Interviewer: What chemical problem does this site pose?

Designer: The target is ImmR, an HTH-type transcriptional regulator from Bacteroidota. The site mixes lysines and acidic side chains across helices and loops, so an antibody faces both charges at close range. All structures and binding outcomes here are computed, with no affinity measurement behind them.

Interviewer: The target sequence is: METQALKELGRIIREKREEKGLTQIEVADKAELDRNYIGMVERGERNPSYLSLIKIAKGLNITVDQLIKP

The starting antibody Fv is: VH: QVQLQESGPGLVKPSETLSLTCSVSGASSSRPINIWIRQPAGKGLEWIGRFHNTGPNYYNPSLRSRVTMSVDTSKNQFSLKLTSVTAADTAVYYCARLERSKYYGRYETYWGQGTLVTVSS VL: DIQMTQSPATLSASVGDRVSITCRASQSVDEYLAWYQQKPGKAPKLLIYKAKTLQSGVPSRFSGSGSGSEFTLTISSLQPDDFAIYYCQQHDDAVYTFGQGTKVEIK

Predicted starting complex, target first:
């Protein structure tokens, strides 16, 4: 359950990032997160806090609900 | 101080391949994104493509079928090839490099001087 | 593709004038917009990125504002060195689309 949820979140983030053609490092820079963080989240290796999700959504120029609904 | 310099033939015949190299010198402070941009005389800037050493390349869709970019890390060079050129490809070609700053949300940009490539029979 | 539209195409002004250039995006680019200055025969020079952040070494008379789909570059007191062509560029996606440019020339 928890591992599947984190993998699904990672898949969604990867999809939104790839739609823009951006690298994980570019999104981390826009989100003001550590350079490895986007990659770890995309692989399901991190459970991001709500504040981290806000930063990721900002870096992708989307809303937080777009990260959690599909 | 990072410096970029374009090199390659200034004249290319129609239907042939335009080939340019960008030489990078000076210390680089972070993960670069290498870019080619062109500007026809009296017109605006047109992005051609970008290359990241470990990430996917992304090309301008209107040029994608004719563009190849590559890098030679041992020589600190990256290259552009544009196939099947026509007079519409005559432009000043710039190489550029984006590097992440140590300050979040900030990046450093470096541009070459530009090189004119004329496509003429 | 995200389209970037600048206005005006040409702006005539005198030294000391306050000038503004507008850039509109075809969709929201949030704050991911840059401004460049280009002089004849020279490569473009980055002035502003992330809509409002001044690049190192750029004079404080330059400022940027806006977010979403409408942005403004302002020069508070035009100097002789500022007569040039100005481009906006979105950096929301990897395409990095430029506006068509605004020429600022001597009145």
């Amino acid at each position: 359950m928890e591992t599947q949820a984190l993998k699904e979140l990672g898949r969604i983030i990867r999809e939104k990032r790839e739609e823009k053609g951006l690298t994980q490092i570019e999104v981390a820079d826009k989100a003001e997160l550590d350079r490895n963080y986007i990659g770890m989240v995309e692989r399901g290796e991190r459970n991001p806090s709500y504040l981290s999700l806000i930063k990721i959504a900002k870096g992708l120029n989307i809303t937080v609900d777009q990260l959690i609904k599909p | 101080q990072v410096q970029l310099q374009e090199s390659g033939p200034g004249l290319v015949k129609p239907s042939e391949t335009l080939s340019l190299t960008c030489s990078v010198s000076g210390a680089s402070s972070s993960r670069p994104i290498n870019i080619w941009i062109r500007q026809p005389a009296g017109k605006g800037l047109e992005w051609i493509g970008r290359f990241h050493n470990t990430g996917p390349n992304y090309y301008n869709p209107s040029l994608r079928s004719r563009v190849t970019m590559s890098v030679d890390t041992s020589k600190n060079q990256f290259s552009l090839k544009l196939t099947s050129v026509t007079a519409a490809d005559t432009a000043v070609y710039y190489c550029a490099r984006l590097e992440r700053s140590k300050y979040y949300g900030r990046y450093e940009t470096y541009w070459g001087q530009g090189t004119l490539v004329t496509v003429s029979s | 593709d995200i389209q970037m539209t600048q206005s005006p195409a040409t702006l005539s002004a005198s030294v000391g004038d306050r000038v503004s250039i507008t850039c509109r995006a075809s969709q929201s680019v949030d704050e991911y917009l840059a401004w460049y200055q280009q002089k004849p025969g020279k490569a473009p020079k980055l002035l502003i990125y992330k809509a409002k952040t001044l690049q190192s070494g750029v004079p404080s008379r330059f400022s940027g504002s806006g977010s979403g789909s409408e942005f403004t570059l302002t020069i508070s007191s035009l100097q002789p060195d500022d007569f040039a062509i100005y481009y906006c560029q979105q950096h929301d996606d990897a395409v990095y689309t430029f506006g068509q440019g605004t020429k600022v020339e001597i009145k």

Numbering is sequential along each chain. H: and L: mark the heavy and light chains, and target residues have no prefix. Each step is compared with the template, the best design so far.

The first step makes two swaps, H:Asn53→Tyr and H:Ser101→Gly, where neither residue steadily touches the target. What happens?

Designer: Predicted binding is stronger, and both swaps enter the template. Neither new residue makes steady contact, but others rearrange. H:Arg50 hydrogen-bonds to the Gly21 backbone, H:Tyr107 rests against Glu26, and H:Arg100 leaves Asp29 and Leu33 for the vicinity of Arg35. The benefit may come indirectly, through loop shape.

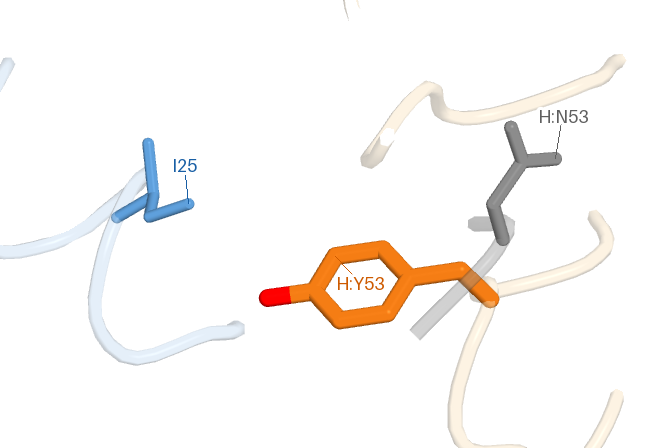
H:Asn53→Tyr near target Ile25, with the old side chain gray, the new one orange and the target blue. The close-ups each come from a single predicted structure, whose polar contacts are dashed; some don't hold up in repeat predictions, and the text doesn't count them.

Interviewer: Next come L:Tyr32→Trp and L:His91→Thr. The tyrosine lies against Lys30 and hydrogen-bonds to the Lys58 backbone, while the histidine's backbone bonds to Lys30.

Designer: This is a better predicted binder, so both carry forward. Both hydrogen bonds persist, and L:Trp32 spreads across Lys30, Lys58 and Gly59. Its broader ring plausibly suits the lysines' hydrocarbon stems, though the threonine may also contribute.

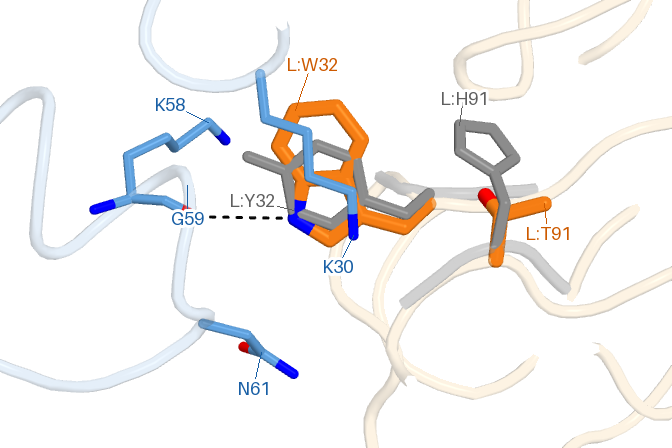
L:Tyr32→Trp and L:His91→Thr with target Lys30, Lys58, Gly59 and Asn61.

Interviewer: What about L:Asp92→Asn with L:Ala94→Pro? The aspartate forms a salt bridge with Lys20 and hydrogen bonds with Lys30 and Asn61. The alanine touches Gly21 and bonds backbone to backbone with Lys20.

Designer: Predicted binding is far weaker, and no reliable pose emerges. Asparagine lacks the charge, and proline lacks a backbone NH, so either could undo the hold on Lys20.

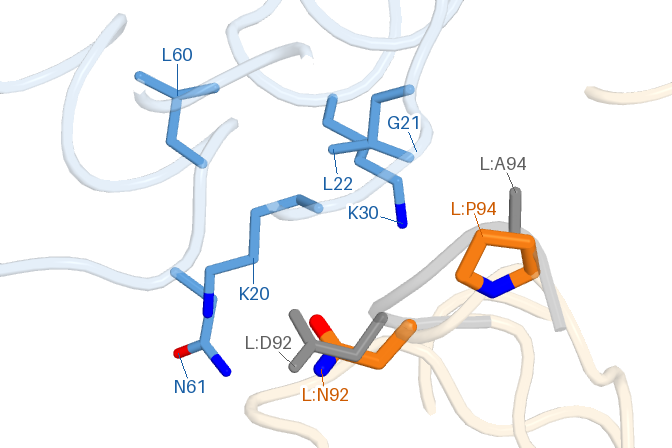
L:Asp92→Asn and L:Ala94→Pro with target Lys20, Gly21, Lys30 and Asn61.

Interviewer: In the template, H:Arg106 forms a salt bridge with Asp29, and L:Lys50 with Glu32. How do H:Arg106→Lys and L:Lys50→Glu fare?

Designer: The predicted effect is strongly negative, and the antibody cannot be placed with confidence. Putting an acid opposite Glu32 is the likelier culprit, although lysine may also replace arginine poorly.

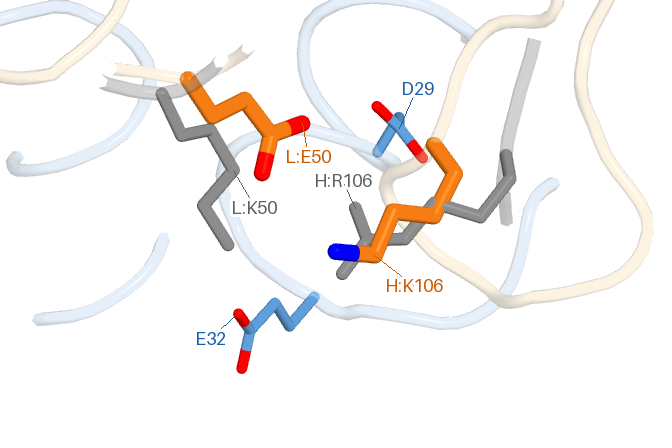
H:Arg106→Lys and L:Lys50→Glu, laid onto the template's pose, with target Asp29 and Glu32.

Interviewer: Now take L:Ser28→Thr and L:Thr91→Ile. The old residues bond through their backbones to Asn61 and Lys30, respectively.

Designer: The result is a poorer predicted binder. Both bonds survive, so the contacts leave the loss unexplained.

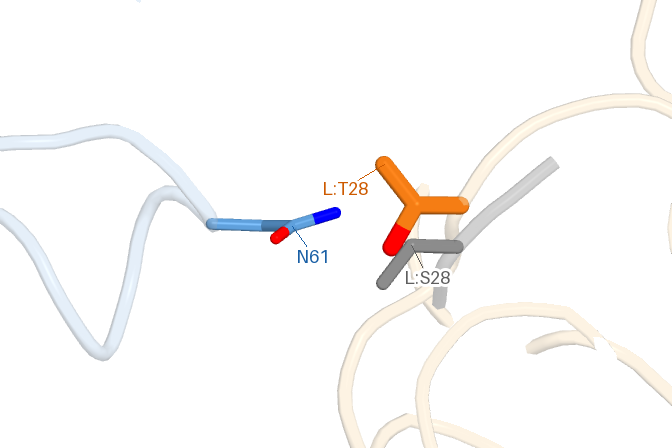
L:Ser28→Thr beside target Asn61.

Interviewer: L:Asp30 pairs with Lys58 and touches Asn61, while L:Asp92 holds Lys20, Lys30 and Asn61. What follows from L:Asp30→Glu and L:Asp92→Leu?

Designer: Predicted binding is much weaker, with no dependable pose. Leucine can supply neither a salt bridge nor a side-chain hydrogen bond, and the longer glutamate may misplace its charge.

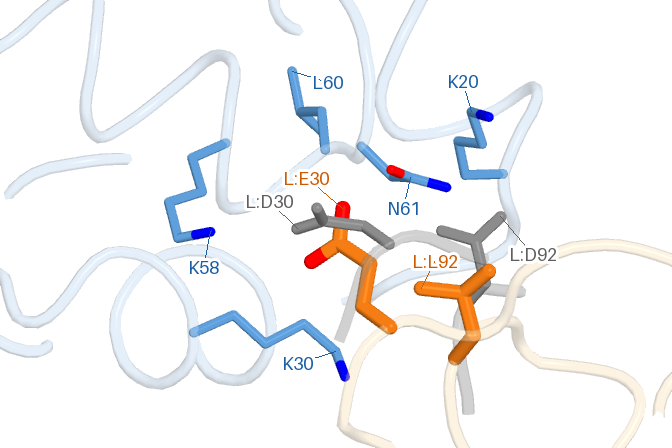
L:Asp30→Glu and L:Asp92→Leu with target Lys20, Lys30, Lys58 and Asn61.

Interviewer: Consider H:Arg50→Tyr with H:Gly105→Asn. The arginine has a salt bridge to Glu26, and the glycine just grazes Asp29.

Designer: That gives a far poorer predicted binder. H:Tyr50 touches Thr23 and hydrogen-bonds to Glu26 and the Gly21 backbone, while H:Asn105 meets Glu32. These neutral contacts may not repay the lost charge pair, or the loop may need glycine's flexibility.

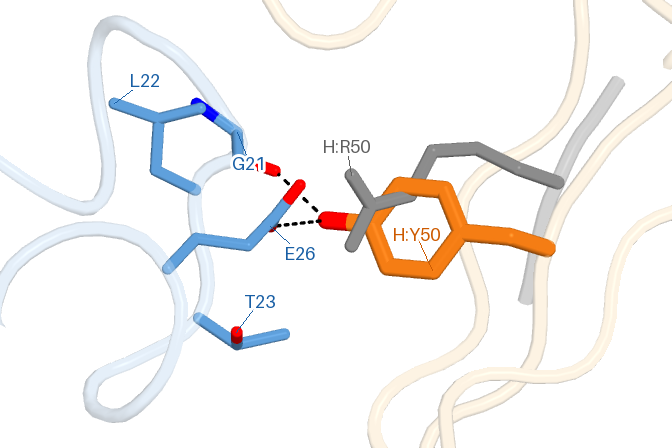
H:Arg50→Tyr with target Gly21, Leu22, Thr23 and Glu26.

Interviewer: And H:Tyr58→Asp with H:Arg106→Glu? The tyrosine has no lasting contact, and the arginine pairs with Asp29.

Designer: The predicted effect is large and negative. H:Asp58 only brushes Gly21, H:Glu106 has no steady partner, and L:Trp32 loses Lys58. H:Tyr107 gains a bond to Asp29, but reversing the charge facing that acid is probably costly.

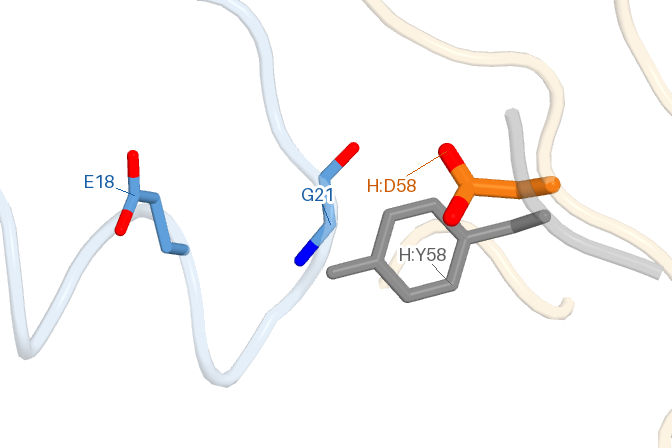
H:Tyr58→Asp near target Glu18 and Gly21.

Interviewer: H:Arg100 lies against Arg35, and L:Glu31 both touches Lys58 and forms a salt bridge with it. What do H:Arg100→Asp and L:Glu31→Trp do?

Designer: Predicted binding is weaker. H:Asp100 does form a salt bridge with Arg35, but L:Trp31 finds no steady contact. L:Asp30 also loses its bridge to Lys58, and L:Trp32 its packing there. The losses around that lysine may outweigh the new pair.

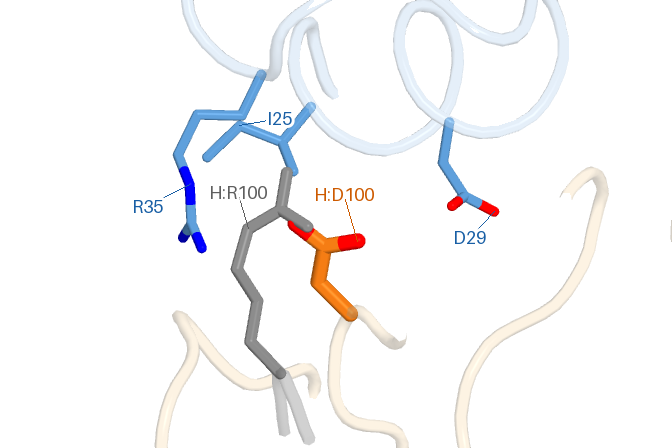
H:Arg100→Asp with target Ile25, Asp29 and Arg35.

Interviewer: The next step combines L:Glu31→Tyr, at that same Lys58 contact, with L:Asp92→Glu, at the residue linking Lys20, Lys30 and Asn61.

Designer: It is a much poorer predicted binder. L:Glu92 keeps the Lys20 salt bridge but loses the hydrogen bonds to Lys30 and Asn61. L:Tyr31 hardly reaches Lys58, and L:Trp32 lets go of it. This suggests that length matters alongside charge at L:92, though the tyrosine could share the blame.

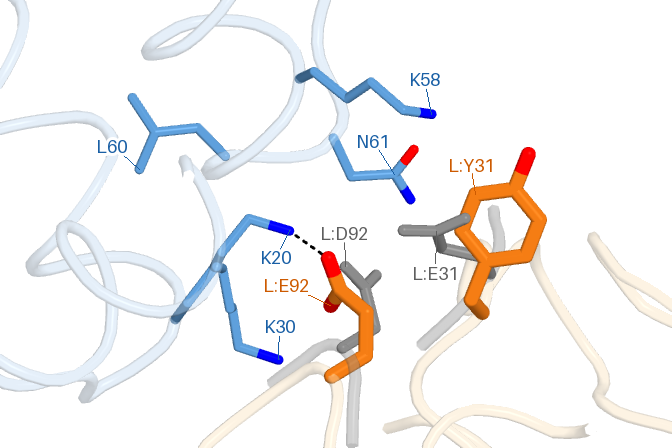
L:Glu31→Tyr and L:Asp92→Glu with target Lys20, Lys30, Lys58 and Asn61.

Interviewer: What of L:Glu31→Asn and L:Thr91→Asn, replacing the Lys58 partner and the residue whose backbone bonds to Lys30?

Designer: Here the predicted effect is negative. L:Asn91 keeps the backbone bond, but L:Asn31 only skims Lys58. L:Trp32 again loses that lysine, and H:Arg100 leaves Arg35. The tryptophan's fit may be sensitive to the residues around it.

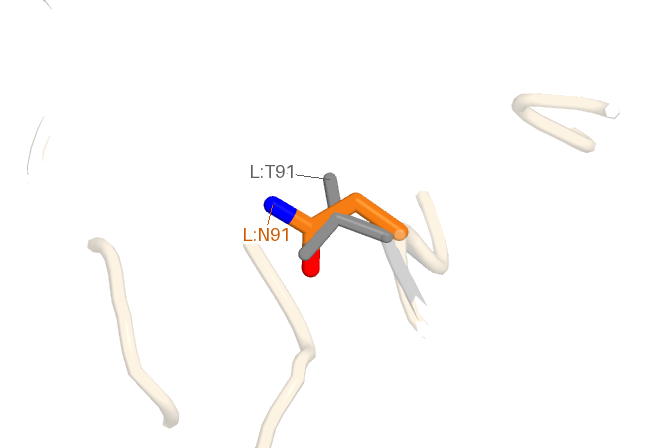
L:Thr91→Asn, with no target residue close enough to be drawn.

Interviewer: Now H:Tyr58→Asp is paired with L:Ser28→Tyr. The heavy-chain tyrosine has no steady contact, and the serine's backbone bonds to Asn61.

Designer: Predicted binding is far weaker. L:Tyr28 keeps the bond and adds packing on Asn61, while H:Asp58 has no steady partner, so the contacts offer no explanation. Both variants with H:Asp58 fare badly, which casts suspicion on it without isolating it.

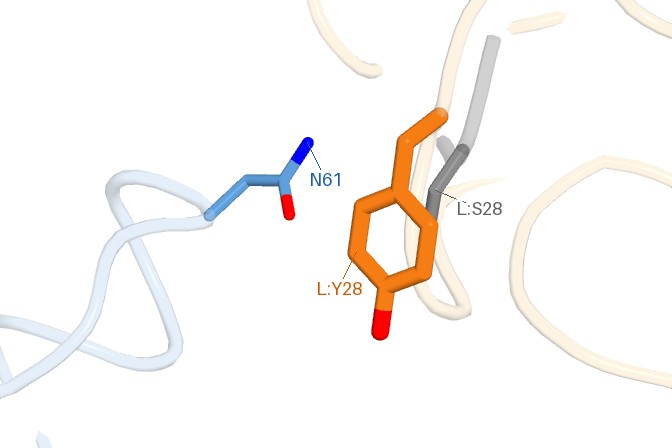
L:Ser28→Tyr beside target Asn61.

Interviewer: How about H:Gly105→Val and L:Lys50→Gly? The glycine grazes Asp29, and the lysine pairs with Glu32.

Designer: The pair makes a far poorer predicted binder. The pose shifts, with H:Val105 against Ala5 and Leu9 and L:Gly50 out of steady contact. Losing the Glu32 bridge, or adding bulk at a loop glycine, could unseat the antibody.

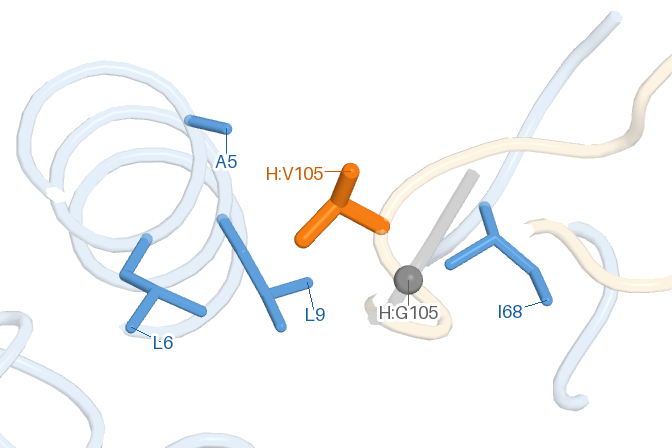
H:Gly105→Val with target Ala5, Leu6, Leu9 and Ile68, with the template laid onto the variant's pose.

Interviewer: Then come H:Thr54→Arg and H:Arg100→Tyr. The threonine makes no steady contact, and the arginine rests on Arg35.

Designer: Predicted binding is stronger, and the template takes both swaps. H:Tyr100 packs against Arg35, while H:Arg54 has no steady partner. An aromatic ring can sit beside arginine without like-charge repulsion, which is a plausible reason, though H:Arg54 might help indirectly.

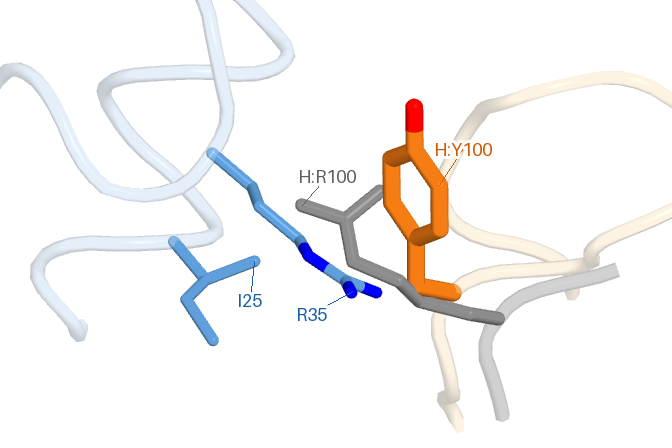
H:Arg100→Tyr with target Ile25 and Arg35.

Interviewer: H:Arg31 lies on Ile25 and hydrogen-bonds to Asn36, and L:Lys50 still pairs with Glu32. What about H:Arg31→Thr and L:Lys50→Gln?

Designer: The predicted effect is negative. Each replacement only just reaches its old partner, Ile25 or Glu32, and H:Tyr100 moves from Arg35 to Glu26. The shorter, neutral side chains probably lack the reach or charge needed.

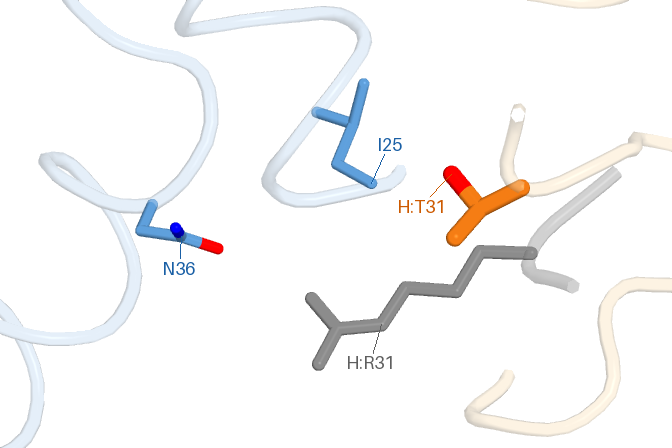
H:Arg31→Thr with target Ile25 and Asn36.

Interviewer: Take H:Pro56→Lys with L:Glu31→Arg. The proline has no steady contact, and the glutamate pairs with Lys58.

Designer: Predicted binding is essentially unchanged, and the template stays. L:Arg31 puts a like charge near Lys58, and the salt bridges from L:Asp30 and L:Lys50 disappear. Meanwhile H:Lys56 brushes Glu18, H:Tyr100 shifts to Glu26, and H:Arg50 and L:Lys50 bond to the Gly21 and Asp29 backbones. Those gains may compensate. Evidently an acid at L:31 is not indispensable.

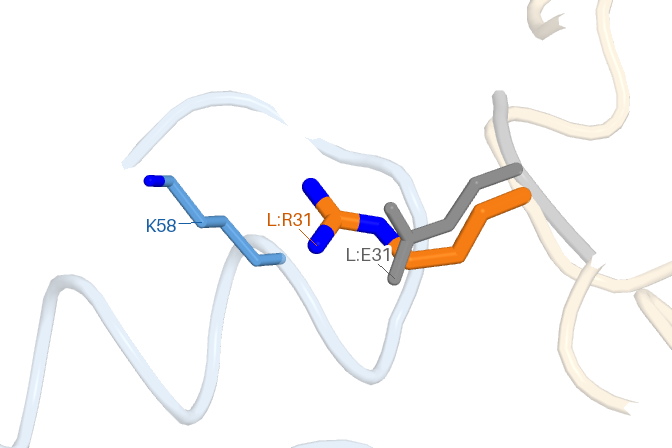
L:Glu31→Arg beside target Lys58.

Interviewer: And H:Arg50→Asn with L:Asp30→His? The arginine pairs with Glu26, while the aspartate pairs with Lys58 and touches Asn61.

Designer: This is a much poorer predicted binder, lacking any trustworthy pose. Removing a charged anchor from each chain at once is the likely cause.

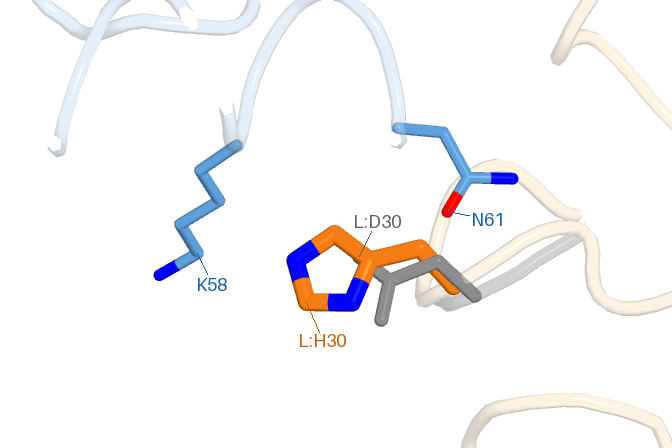
L:Asp30→His with target Lys58 and Asn61.

Interviewer: What happens with H:Leu98→Ile and L:Thr91→His? The leucine grazes Glu26, and the threonine's backbone bonds to Lys30.

Designer: Predicted binding is weaker. The restored histidine keeps the backbone bond, but H:Ile98 has no steady contact, L:Trp32 loses Gly59, and H:Tyr100 trades Arg35 for Glu26. Threonine may support the tryptophan better, though the heavy-chain swap prevents a firm conclusion.

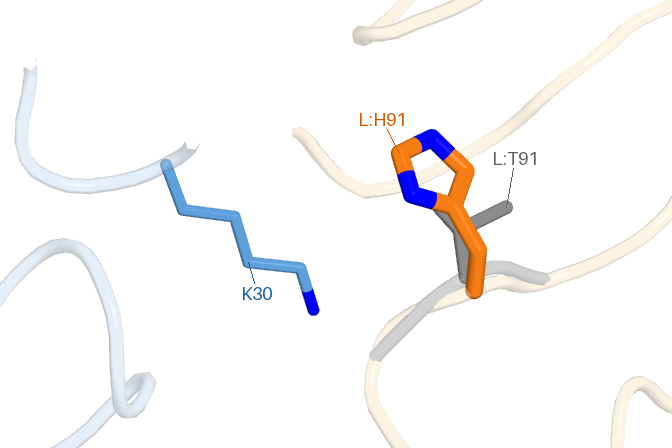
L:Thr91→His beside target Lys30.

Interviewer: Which design comes out best overall?

Designer: The template carrying H:Asn53→Tyr, H:Thr54→Arg, H:Arg100→Tyr, H:Ser101→Gly, L:Tyr32→Trp and L:His91→Thr. It is a far better predicted binder than the start, with moderate confidence in its interface.

Its sequence is: VH: QVQLQESGPGLVKPSETLSLTCSVSGASSSRPINIWIRQPAGKGLEWIGRFHYRGPNYYNPSLRSRVTMSVDTSKNQFSLKLTSVTAADTAVYYCARLEYGKYYGRYETYWGQGTLVTVSS VL: DIQMTQSPATLSASVGDRVSITCRASQSVDEWLAWYQQKPGKAPKLLIYKAKTLQSGVPSRFSGSGSGSEFTLTISSLQPDDFAIYYCQQTDDAVYTFGQGTKVEIK

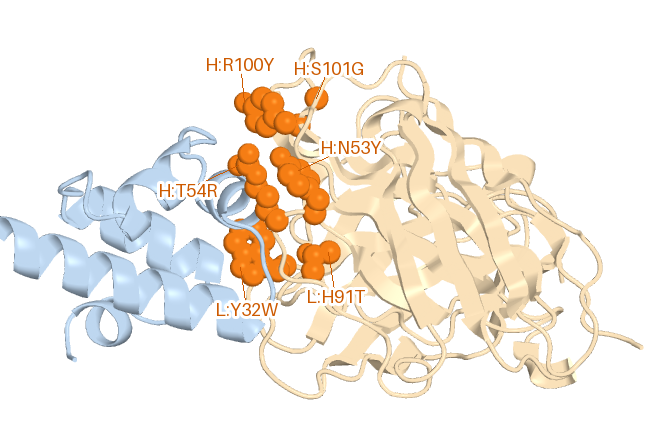
The whole final complex, with the target pale blue, the binder pale orange and side chains that differ from the start as orange spheres.

Interviewer: So what does this target want from a binder?

Designer: The predictions favor short acids at L:92 and L:30, facing Lys20 and Lys58 on either side of Asn61, and positive side chains at H:50 and L:50, facing Glu26 and Glu32. They favor a broad aromatic at L:32 across Lys30, Lys58 and Gly59, tyrosine at H:100 against Arg35, and arginine at H:31 reaching Ile25 and Asn36. Backbone bonds from L:28, L:91 and L:94 complete the interface, with serine, threonine and alanine in those places.

They disfavor lengthening or neutralizing those acids, removing or reversing those positive charges, and replacing H:Gly105 or H:Arg106. Aspartate at H:58, proline at L:94 and aromatics at L:31 also look best avoided. Because the swaps come in pairs, each single-position preference remains an inference.